# Designing a minibinder for a bacterial LmbE family protein

Target, a bacterial LmbE family protein: MLPPDCELHHNLQSVTKTVEIIRQAQPDIIITHSPSDYMPDHVITSQVVFDASFHATLPNFSAGGRPTSLIPPIYYMDTLAGVEFLPEEYVDITETMETKRQMLLCHQSQYQWLKEHDNIDTVEFIEIMARMRGLQCGVKYAEAFKRCKVWGRNPIRRLLP

Starting minibinder: DDDDDRRIRIVIIAGDEDDVVVVDIDDDGDVDVRVLGGDAAAALDALSALLSRAKRFRFTFVS

Modelled complex:
């Protein structure tokens, strides 16, 4: 199944909706999925966000909200299982890992469905990923990120907290 | 009183408009998390690095 024209054009509706989200938020930083992710919906999301972050600056792009004054920097989150992701920044999450577990458990109709139907424990999966990234950078648990590096979007200073 | 010049806003967009989280981090260590949409699991997954600086968290689920 390839509706390639649908994915490439349009999602004009989804680009427009994403522009509106970005304009309403007026963010300093956008975090989204990596374009090197192997899941197609993550790749599509990365492409939509990349396009929308540029179009959000354009007053003549037909979408609601006030244009942003700059293209916000984009950071990419790690891929599922870390596949095809070369980390550039690690954030030590050792002290917040329990909070992450509780957020996933508290909000997860998806957690229970995946555990029962696909034999995937998303909490265990995320803990293993965080331990692996922690091992790579010398802490117990970490998360990894990389920056979107294209012309006009490479800030000199660190922008993640 | 809050100073918007000292607040960092991060938007996490992990899908369509149902998988979006807006995070405001102020210089006092307060983190306000607004979950936009009914299925923000992937966006919430990205939050823990942002929470590492937080002294307090507030969550709002926008329906």
């Amino acid at each position: 199944m390839l509706p390639p024209d649908c994915e490439l054009h349009h999602n004009l509706q989804s680009v427009t909706k994403t522009v509106e989200i970005i304009r309403q938020a007026q963010p300093d930083i956008i975090i989204t999925h990596s374009p090197s992710d192997y899941m197609p919906d993550h790749v599509i999301t990365s492409q939509v966000v990349f396009d929308a972050s540029f179009h959000a600056t354009l007053p003549n792009f037909s979408a609601g909200g006030r244009p942003t004054s700059l293209i916000p920097p984009i950071y990419y989150m790690d891929t599922l299982a870390g596949v095809e992701f070369l980390p550039e920044e690690y954030v030590d999450i050792t002290e917040t890992m329990e909070t992450k577990r509780q957020m996933l458990l508290c909000h997860q109709s998806q957690y229970q469905w995946l555990k029962e139907h696909d034999n995937i424990d998303t909490v265990e999966f995320i803990e293993i990923m965080a331990r692996m990234r922690g091992l790579q950078c010398g802490v117990k648990y970490a998360e990894a990120f990389k920056r979107c590096k294209v012309w006009g979007r490479n800030p000199i200073r660190r922008l993640l907290p | 009183d809050d100073d918007d010049d000292r607040r960092i806003r991060i938007v996490i967009i992990a899908g369509d408009e149902d998988d979006v989280v807006v995070v405001d981090i102020d210089d006092d260590g307060d983190v306000d998390v607004r979950v936009l949409g009914g299925d923000a699991a992937a966006a919430l997954d990205a939050l823990s690095a942002l929470l590492s600086r937080a002294k307090r968290f507030r969550f709002t689920f926008v329906s």

All structures and outcomes here are computed predictions, and none has been tested by experiment.

## I10V, V11P and I12M

Problem: In the starting design, our reference, binder I10 touches target I29, I31 and P161, and I12 touches I31. Binder V11 meets target P27 and I30 and pairs its backbone with I29 and I31. What do these swaps in the first strand do?

Solution: The design comes out far behind in the prediction, with no reliable pose. Proline lacks a backbone NH, so V11P probably disrupts strand pairing, though the other swaps may contribute.

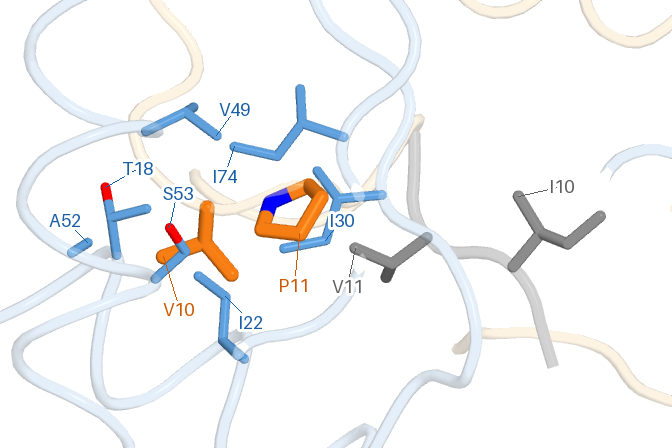
V11P and I10V laid onto the earlier pose near target I22, I30 and V49, with old side chains gray, new ones orange and target residues blue. Each close-up shows one of several predicted models, with close polar atoms joined by dashes; the text goes by what most predictions agree on, which may be fewer bonds.

## D45P and F61N

Problem: Binder D45, in the helix, forms a salt bridge and a backbone hydrogen bond with target K100, while F61 has no lasting contact. Does replacing them matter?

Solution: Predicted binding is about unchanged, and the reference stays. P45 rests against target M77, and N61 remains uninvolved. The nonpolar contact may offset the lost salt bridge.

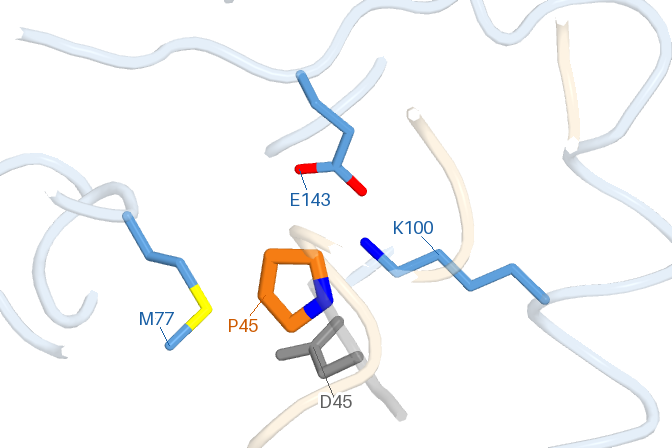
D45P near target M77, K100 and E143, with the old binder laid onto the new pose.

## E17A, D39I and S52R

Problem: Binder E17 grazes target I21, D39 has no steady partner, and S52 brushes V91, D92 and T96. What happens when all three change?

Solution: The design comes out level in the prediction and is not kept. A17 hydrogen-bonds through its backbone to target T45, I39 grazes H107, and R52 engages V91 and D92. Contacts lost along the binder's first strand may cancel these gains.

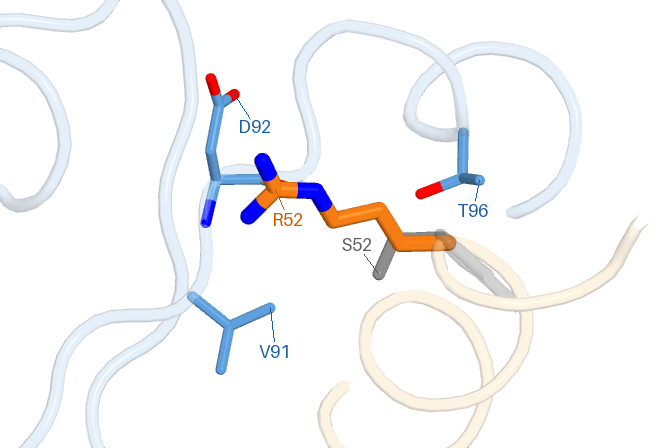
S52R beside target V91, D92 and T96.

## I8E and I10T

Problem: In the first strand, binder I8 only skims target D28, while I10 lies against I29, I31 and P161. How do polar replacements fare?

Solution: The modelled interaction gets stronger, and this design becomes the reference. E8 lies along target D28 and I29, and T10 retains I29 and I31. Threonine's branched shape suits a strand, and glutamate may benefit from target R157, its salt-bridge partner in later models. Neither swap is tested alone.

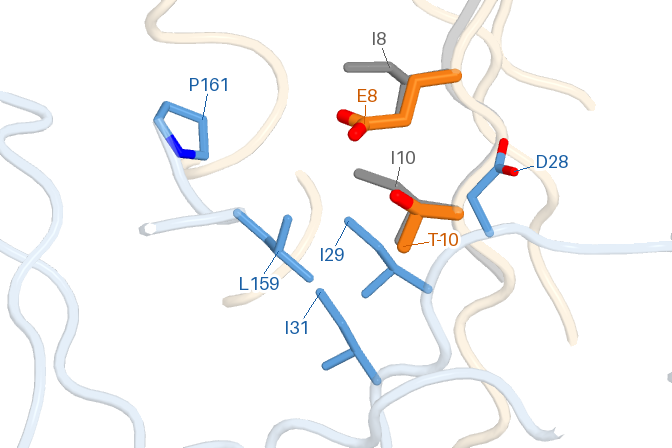
I10T and I8E near target D28, I29 and I31.

## D45E, S48Q and S52H

Problem: Binder D45 pairs with target K100, close to the like-charged E143. Binder S48 touches target I93 and K100 and hydrogen-bonds to T96 and E143, while S52 has only glancing contacts. What do longer side chains do here?

Solution: They are predicted to weaken binding greatly. E45 loses the salt bridge, Q48 reaches target I93, T96, K100 and E143, and H52 meets V91. Glutamine may crowd a site suited to serine, but the swaps cannot be separated.

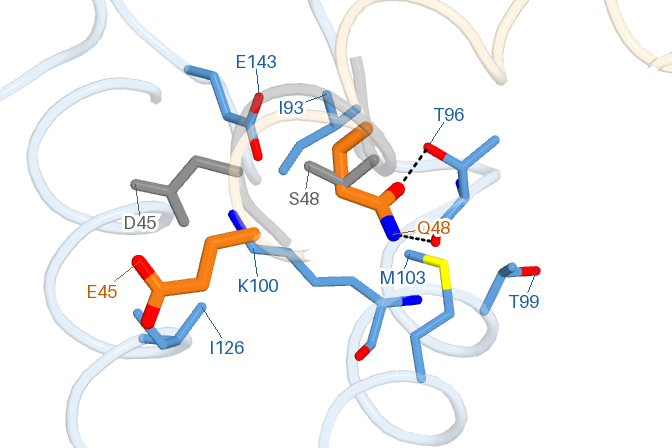
S48Q and D45E near target T96, K100 and E143.

## A41E and D45P

Problem: Binder A41 touches target H107, and D45 sits between the opposite charges of target K100 and E143. How does this pair of swaps compare?

Solution: The modelled interaction holds steady, so the reference stands. E41 reaches target L104 as well as H107, and P45 again finds M77. Aspartate may be dispensable because repulsion from E143 offsets its attraction to K100.

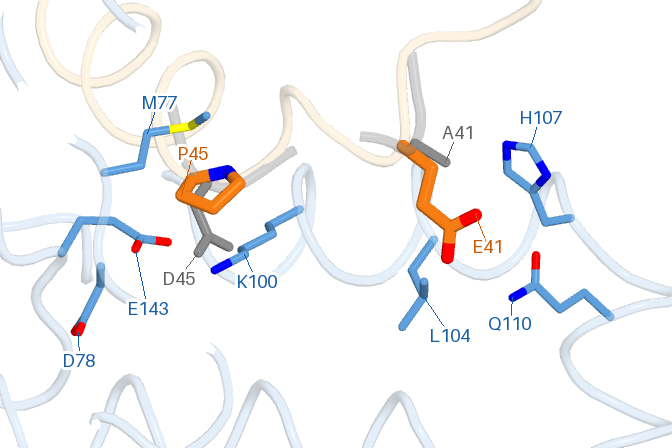
D45P and A41E near target M77, K100, L104 and H107.

## R9L and S52R

Problem: Binder R9 lies against target A25 and P27, hydrogen-bonds to the backbone of A25, and pairs its own backbone with D28 and I29. Binder S52 skims target V91, D92, T96 and P161. What follows from swapping both?

Solution: The design falls far behind in the prediction, and the pose shifts. L9 touches only target D28, R52 makes faint contacts, and binder T10 slides from I29 and I31 to A25 and P27. Since S52R was tolerated earlier, the likelier cause is losing R9, which may hold the strand in register.

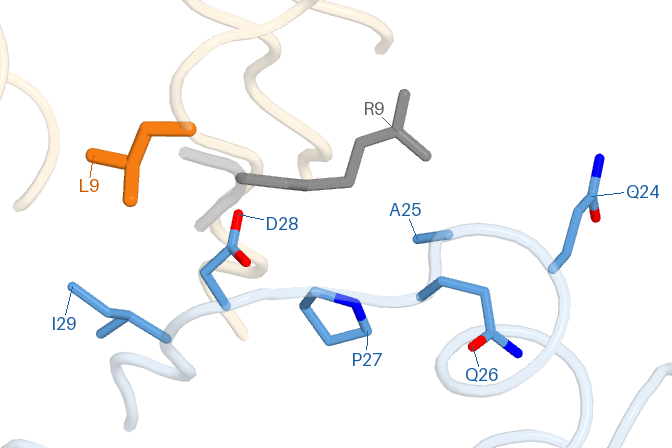
R9L near target A25, P27 and D28.

## R9Y, E17P and D39N

Problem: Binder R9 grips the target from A25 to I29. In the loops, binder E17 forms a salt bridge with target K17, and D39 touches H107. How do these swaps play out?

Solution: Predicted binding is much weaker, with a displaced pose. Y9 meets target D28 and hydrogen-bonds to the backbone of L159, P17 touches L8 and K17, and N39 loses steady contact. Binder T10 slips again, suggesting that tyrosine cannot replace arginine's anchoring role either, though the loop swaps may add to the loss.

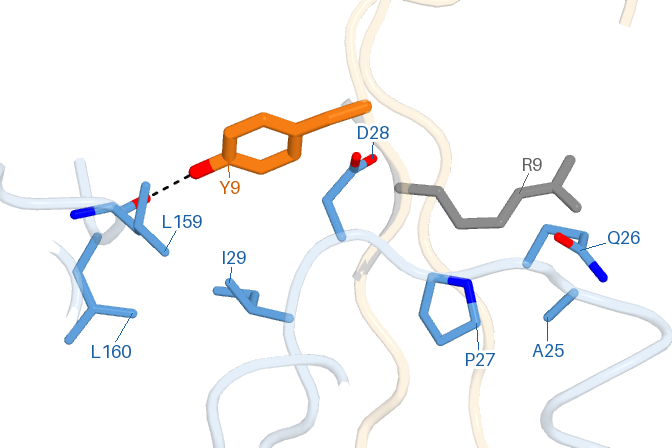
R9Y near target A25, D28 and L159.

## E17L, A40I and D45P

Problem: Binder E17 and D45 form salt bridges with target K17 and K100, respectively, and A40 grazes H107. What if all three become nonpolar?

Solution: This design comes out ahead in the prediction and is the new reference. L17 nestles against target L8, T45 and V48, I40 reaches M103, and P45 meets M77. Binder G15 also gains backbone hydrogen bonds to target H33 and T45. D45P made little difference in earlier combinations, so the gain probably comes from covering nonpolar surface with L17, I40 or both.

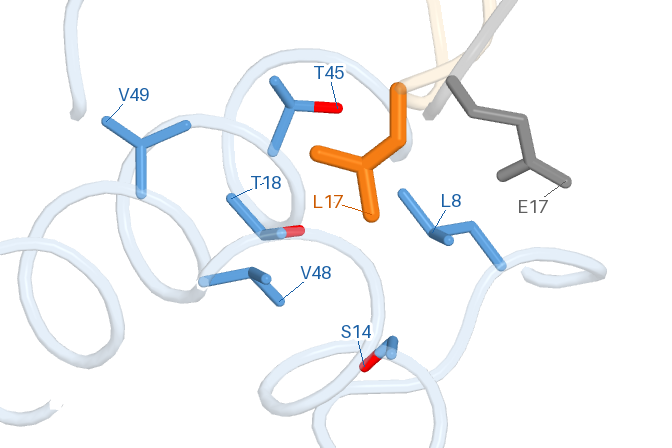
E17L near target L8, T45 and V48, with the old binder laid onto the new pose.

## I12L and S48M

Problem: Binder I12 just brushes target I31, while S48 sits by I93 and K100, hydrogen-bonded to T96 and E143. What do leucine and methionine change?

Solution: The modelled interaction gets much weaker. L12 takes over the backbone pairing that binder V11 had with target I29 and I31, implying a slipped strand. M48 spreads to target T99 and M103 but loses the E143 hydrogen bond. The slip, crowding at position 48, or both could be responsible.

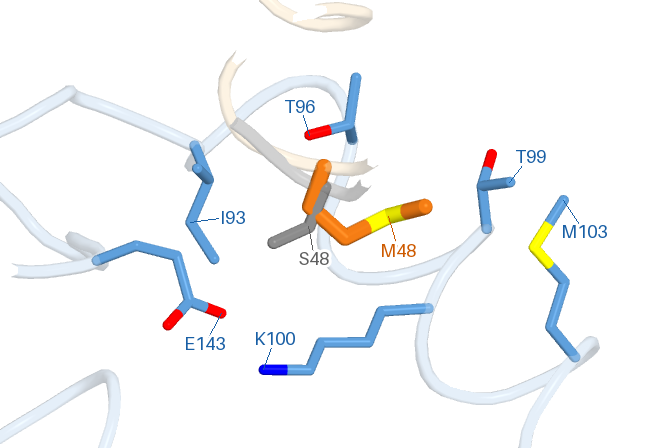
S48M among target I93, T96, T99, M103 and E143.

## V11P, A46V and S48T

Problem: Binder V11 pairs with target I29 and I31, A46 touches I31 and M77, and S48 hydrogen-bonds to T96 and E143. What is the effect of these swaps?

Solution: They are predicted to weaken binding sharply, and no trustworthy pose emerges. As before, proline probably breaks the strand pairing. Valine and threonine, which branch close to the backbone, may also suit the helix poorly.

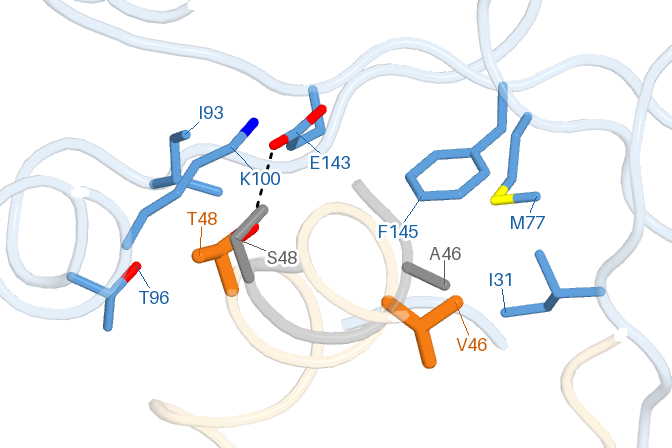
S48T and A46V near target I31, M77, T96 and E143.

## V11L, D26T and S48A

Problem: The side chain of binder V11 touches target A25, P27 and I30, D26 has no steady partner, and the S48 hydroxyl bonds to E143. How does this combination do?

Solution: It draws level in the prediction, leaving the reference in place. L11 preserves the strand pairing and reaches target I21 and I22, while T26 makes no lasting contact. A48 keeps I93, T96 and K100 but loses E143, suggesting that small size matters more than the hydroxyl.

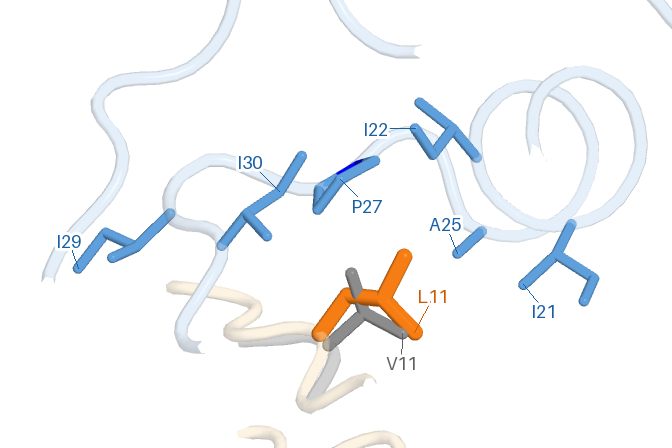
V11L near target I21, I22, A25 and P27.

## E8K and L47E

Problem: Binder E8 lies along target D28 and I29 and forms a salt bridge with R157. Binder L47 rests on target M103. What comes of changing the charge at both positions?

Solution: The design lands far behind in the prediction. K8 loses the salt bridge and only skims target D28, while E47 still touches M103. Lysine may be repelled by R157, and glutamate is probably costly against a nonpolar methionine. Either could account for the drop.

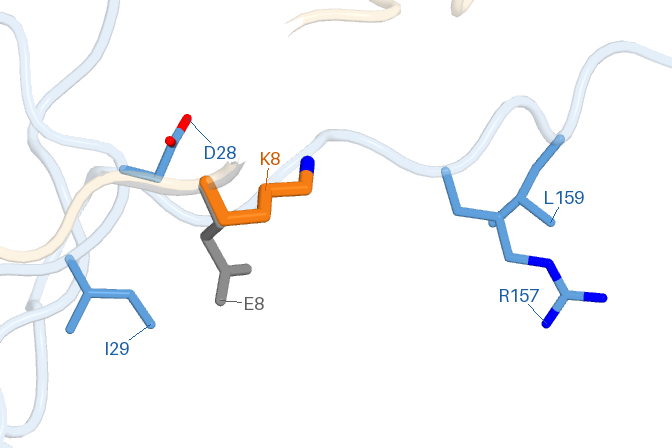
E8K near target D28, I29 and R157.

## R7K, A42E and S48A

Problem: Binder R7 grazes target D28, A42 brushes H33 and M77, and S48 hydrogen-bonds to T96 and E143. Do these swaps shift the balance?

Solution: Predicted binding stays about the same, and none is carried forward. K7 still grazes target D28, and E42 adds a hydrogen bond to H42 without evident benefit. A48 retains its backbone bond to T96, again suggesting that a small residue suffices.

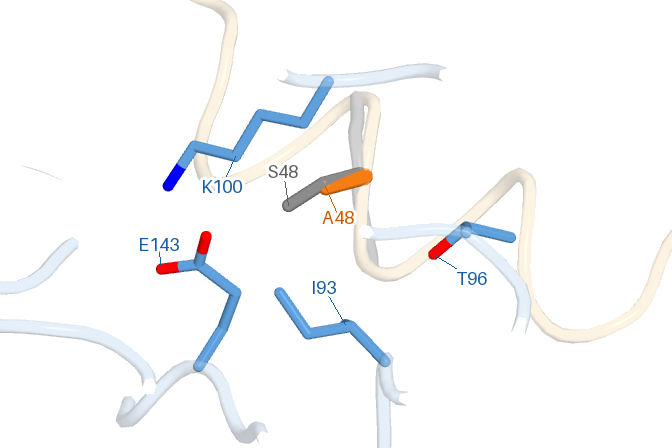
S48A near target I93, T96, K100 and E143.

## E8A, V11L and P45D

Problem: Binder E8 pairs with target R157, V11 touches A25, P27 and I30, and P45 rests on M77. Where do these swaps leave the design?

Solution: It ties with the reference in the prediction and is set aside. A8 loses the salt bridge, L11 extends to target I21 and I22, and D45 regains K100 while sitting near E143. Unless the other swaps compensate, the R157 bridge appears optional, so its loss alone may not explain the E8K and L47E result.

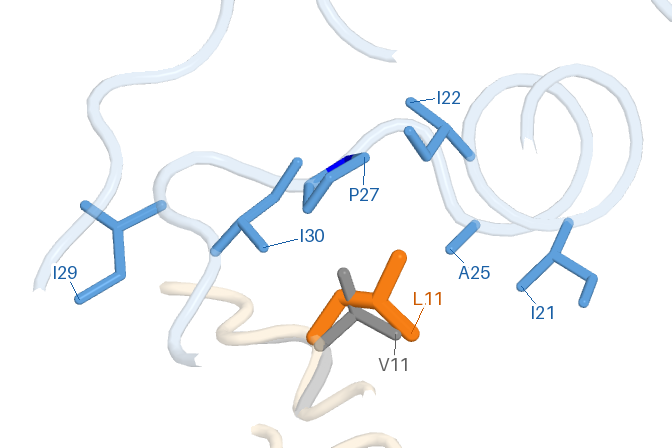
V11L beside target I21, I22, A25, P27 and I30.

## T10V, V11L and D16S

Problem: Binder T10 touches target I29 and I31, V11 pairs with their backbone, and D16 touches L8 near the like-charged D41. What do these replacements bring?

Solution: The modelled interaction is essentially unchanged, as is the reference. V10 keeps threonine's partners, probably because the shapes are similar, and L11 again reaches target I21 and I22. S16 meets L8 and D41 without the repulsion, yet no gain shows.

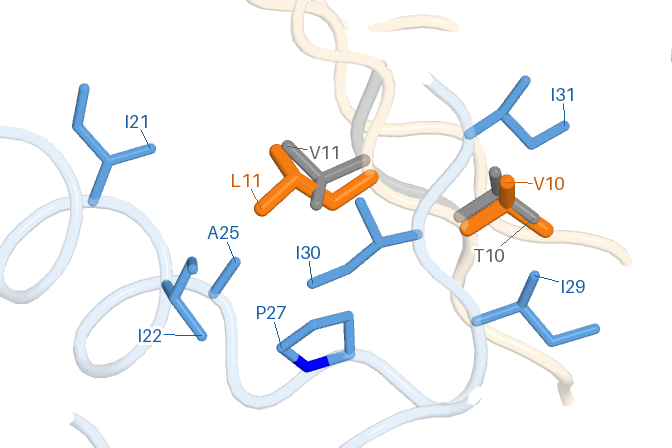
V11L and T10V near target I21, I22, I29 and I31.

## V11L and A42E

Problem: Binder V11 sits against target A25, P27 and I30, and A42 lightly touches H33 and M77. What does enlarging both do?

Solution: The prediction puts this design on a par with the reference, which stays. L11 reaches target I21 and I22 but leaves I30, and E42 hydrogen-bonds to H42. Both sites seem to have room for these residues without rewarding them.

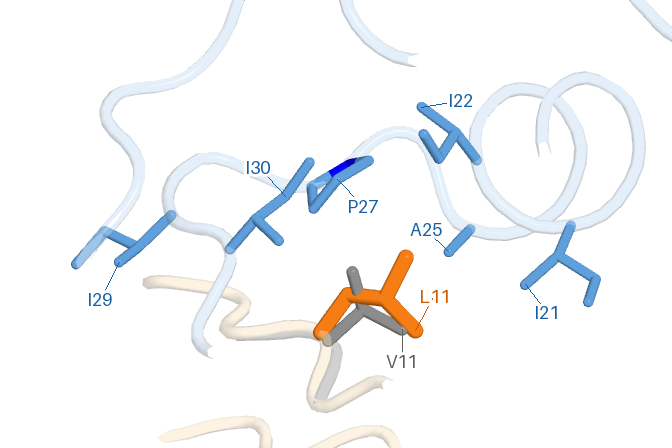
V11L near target I21, I22 and I30.

## P45K, S48T and A49Y

Problem: Along the binder helix, P45 touches target M77, S48 bonds to T96 and E143, and A49 sits against V91, E143 and F145. How does the helix respond to these swaps?

Solution: The modelled interaction becomes far weaker. K45 meets target M77, D78 and E143, T48 loses serine's hydrogen bonds, and Y49 stretches to L160 and P161. Bulk at position 48 or 49 may keep the helix from seating closely.

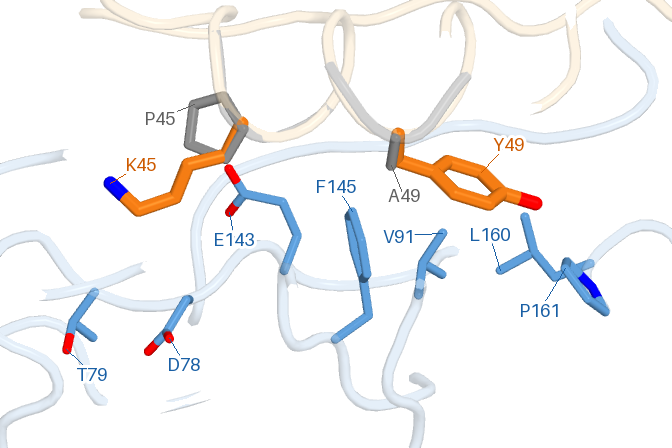
A49Y and P45K near target D78, V91, E143, F145 and P161.

## A14Y and A49Y

Problem: Binder A14 ends the first strand against target H33, and A49 faces V91, E143 and F145. What happens with tyrosine at both?

Solution: The design comes out far behind in the prediction. Y14 moves to target T18 and V49 and takes over the backbone bonds that binder I13 made with I31 and T32, pointing to a slipped strand. Y49 keeps V91 and F145 but loses E143. The rings may be too bulky, though neither is tested alone.

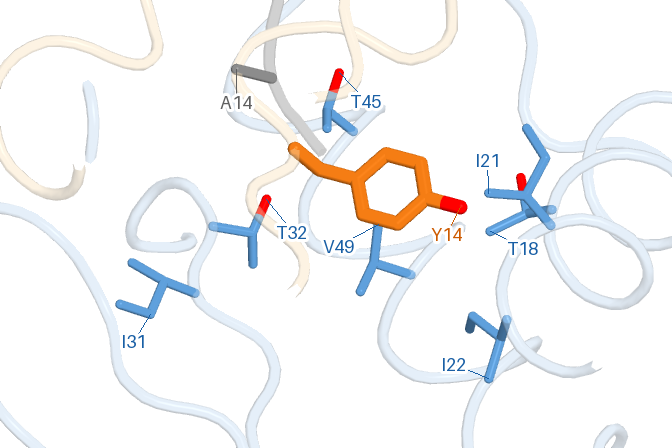
A14Y near target T18, I31, T32 and V49.

## What this target wants from a binder

The best design carries I8E, I10T, E17L, A40I and D45P. It comes out far ahead of the start in the prediction, with a confidently modelled interface.

Final minibinder: DDDDDRRERTVIIAGDLDDVVVVDIDDDGDVDVRVLGGDIAAALPALSALLSRAKRFRFTFVS

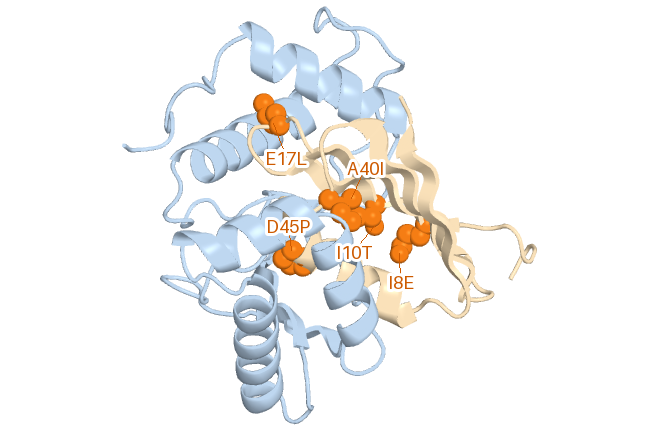
The final complex, with the target pale blue, the binder pale orange and the side chains that differ from the start as orange spheres.

The predictions favor a binder strand paired in register with target D28 to T32. Binder R9 appears to anchor it, position 10 accepts threonine or valine, and position 11 takes valine or leucine. I13 adds backbone bonds and nonpolar contact, while position 8 does well with glutamate and tolerates alanine.

Beyond the strand, they favor nonpolar side chains: binder L17 against target L8, T45 and V48, and binder I40, L44 and L47 against target M103. The helix seems to need small residues at positions 46, 48 and 49, with serine or alanine at 48, while 45 accepts proline or aspartate.

The features to avoid, all seen only in combination, are proline at binder position 11, loss of R9, leucine at 12, bulk at 14, 48 or 49, and lysine at 8 together with glutamate at 47. Extra contacts often bring no predicted gain, and every design whose strand slips falls far behind.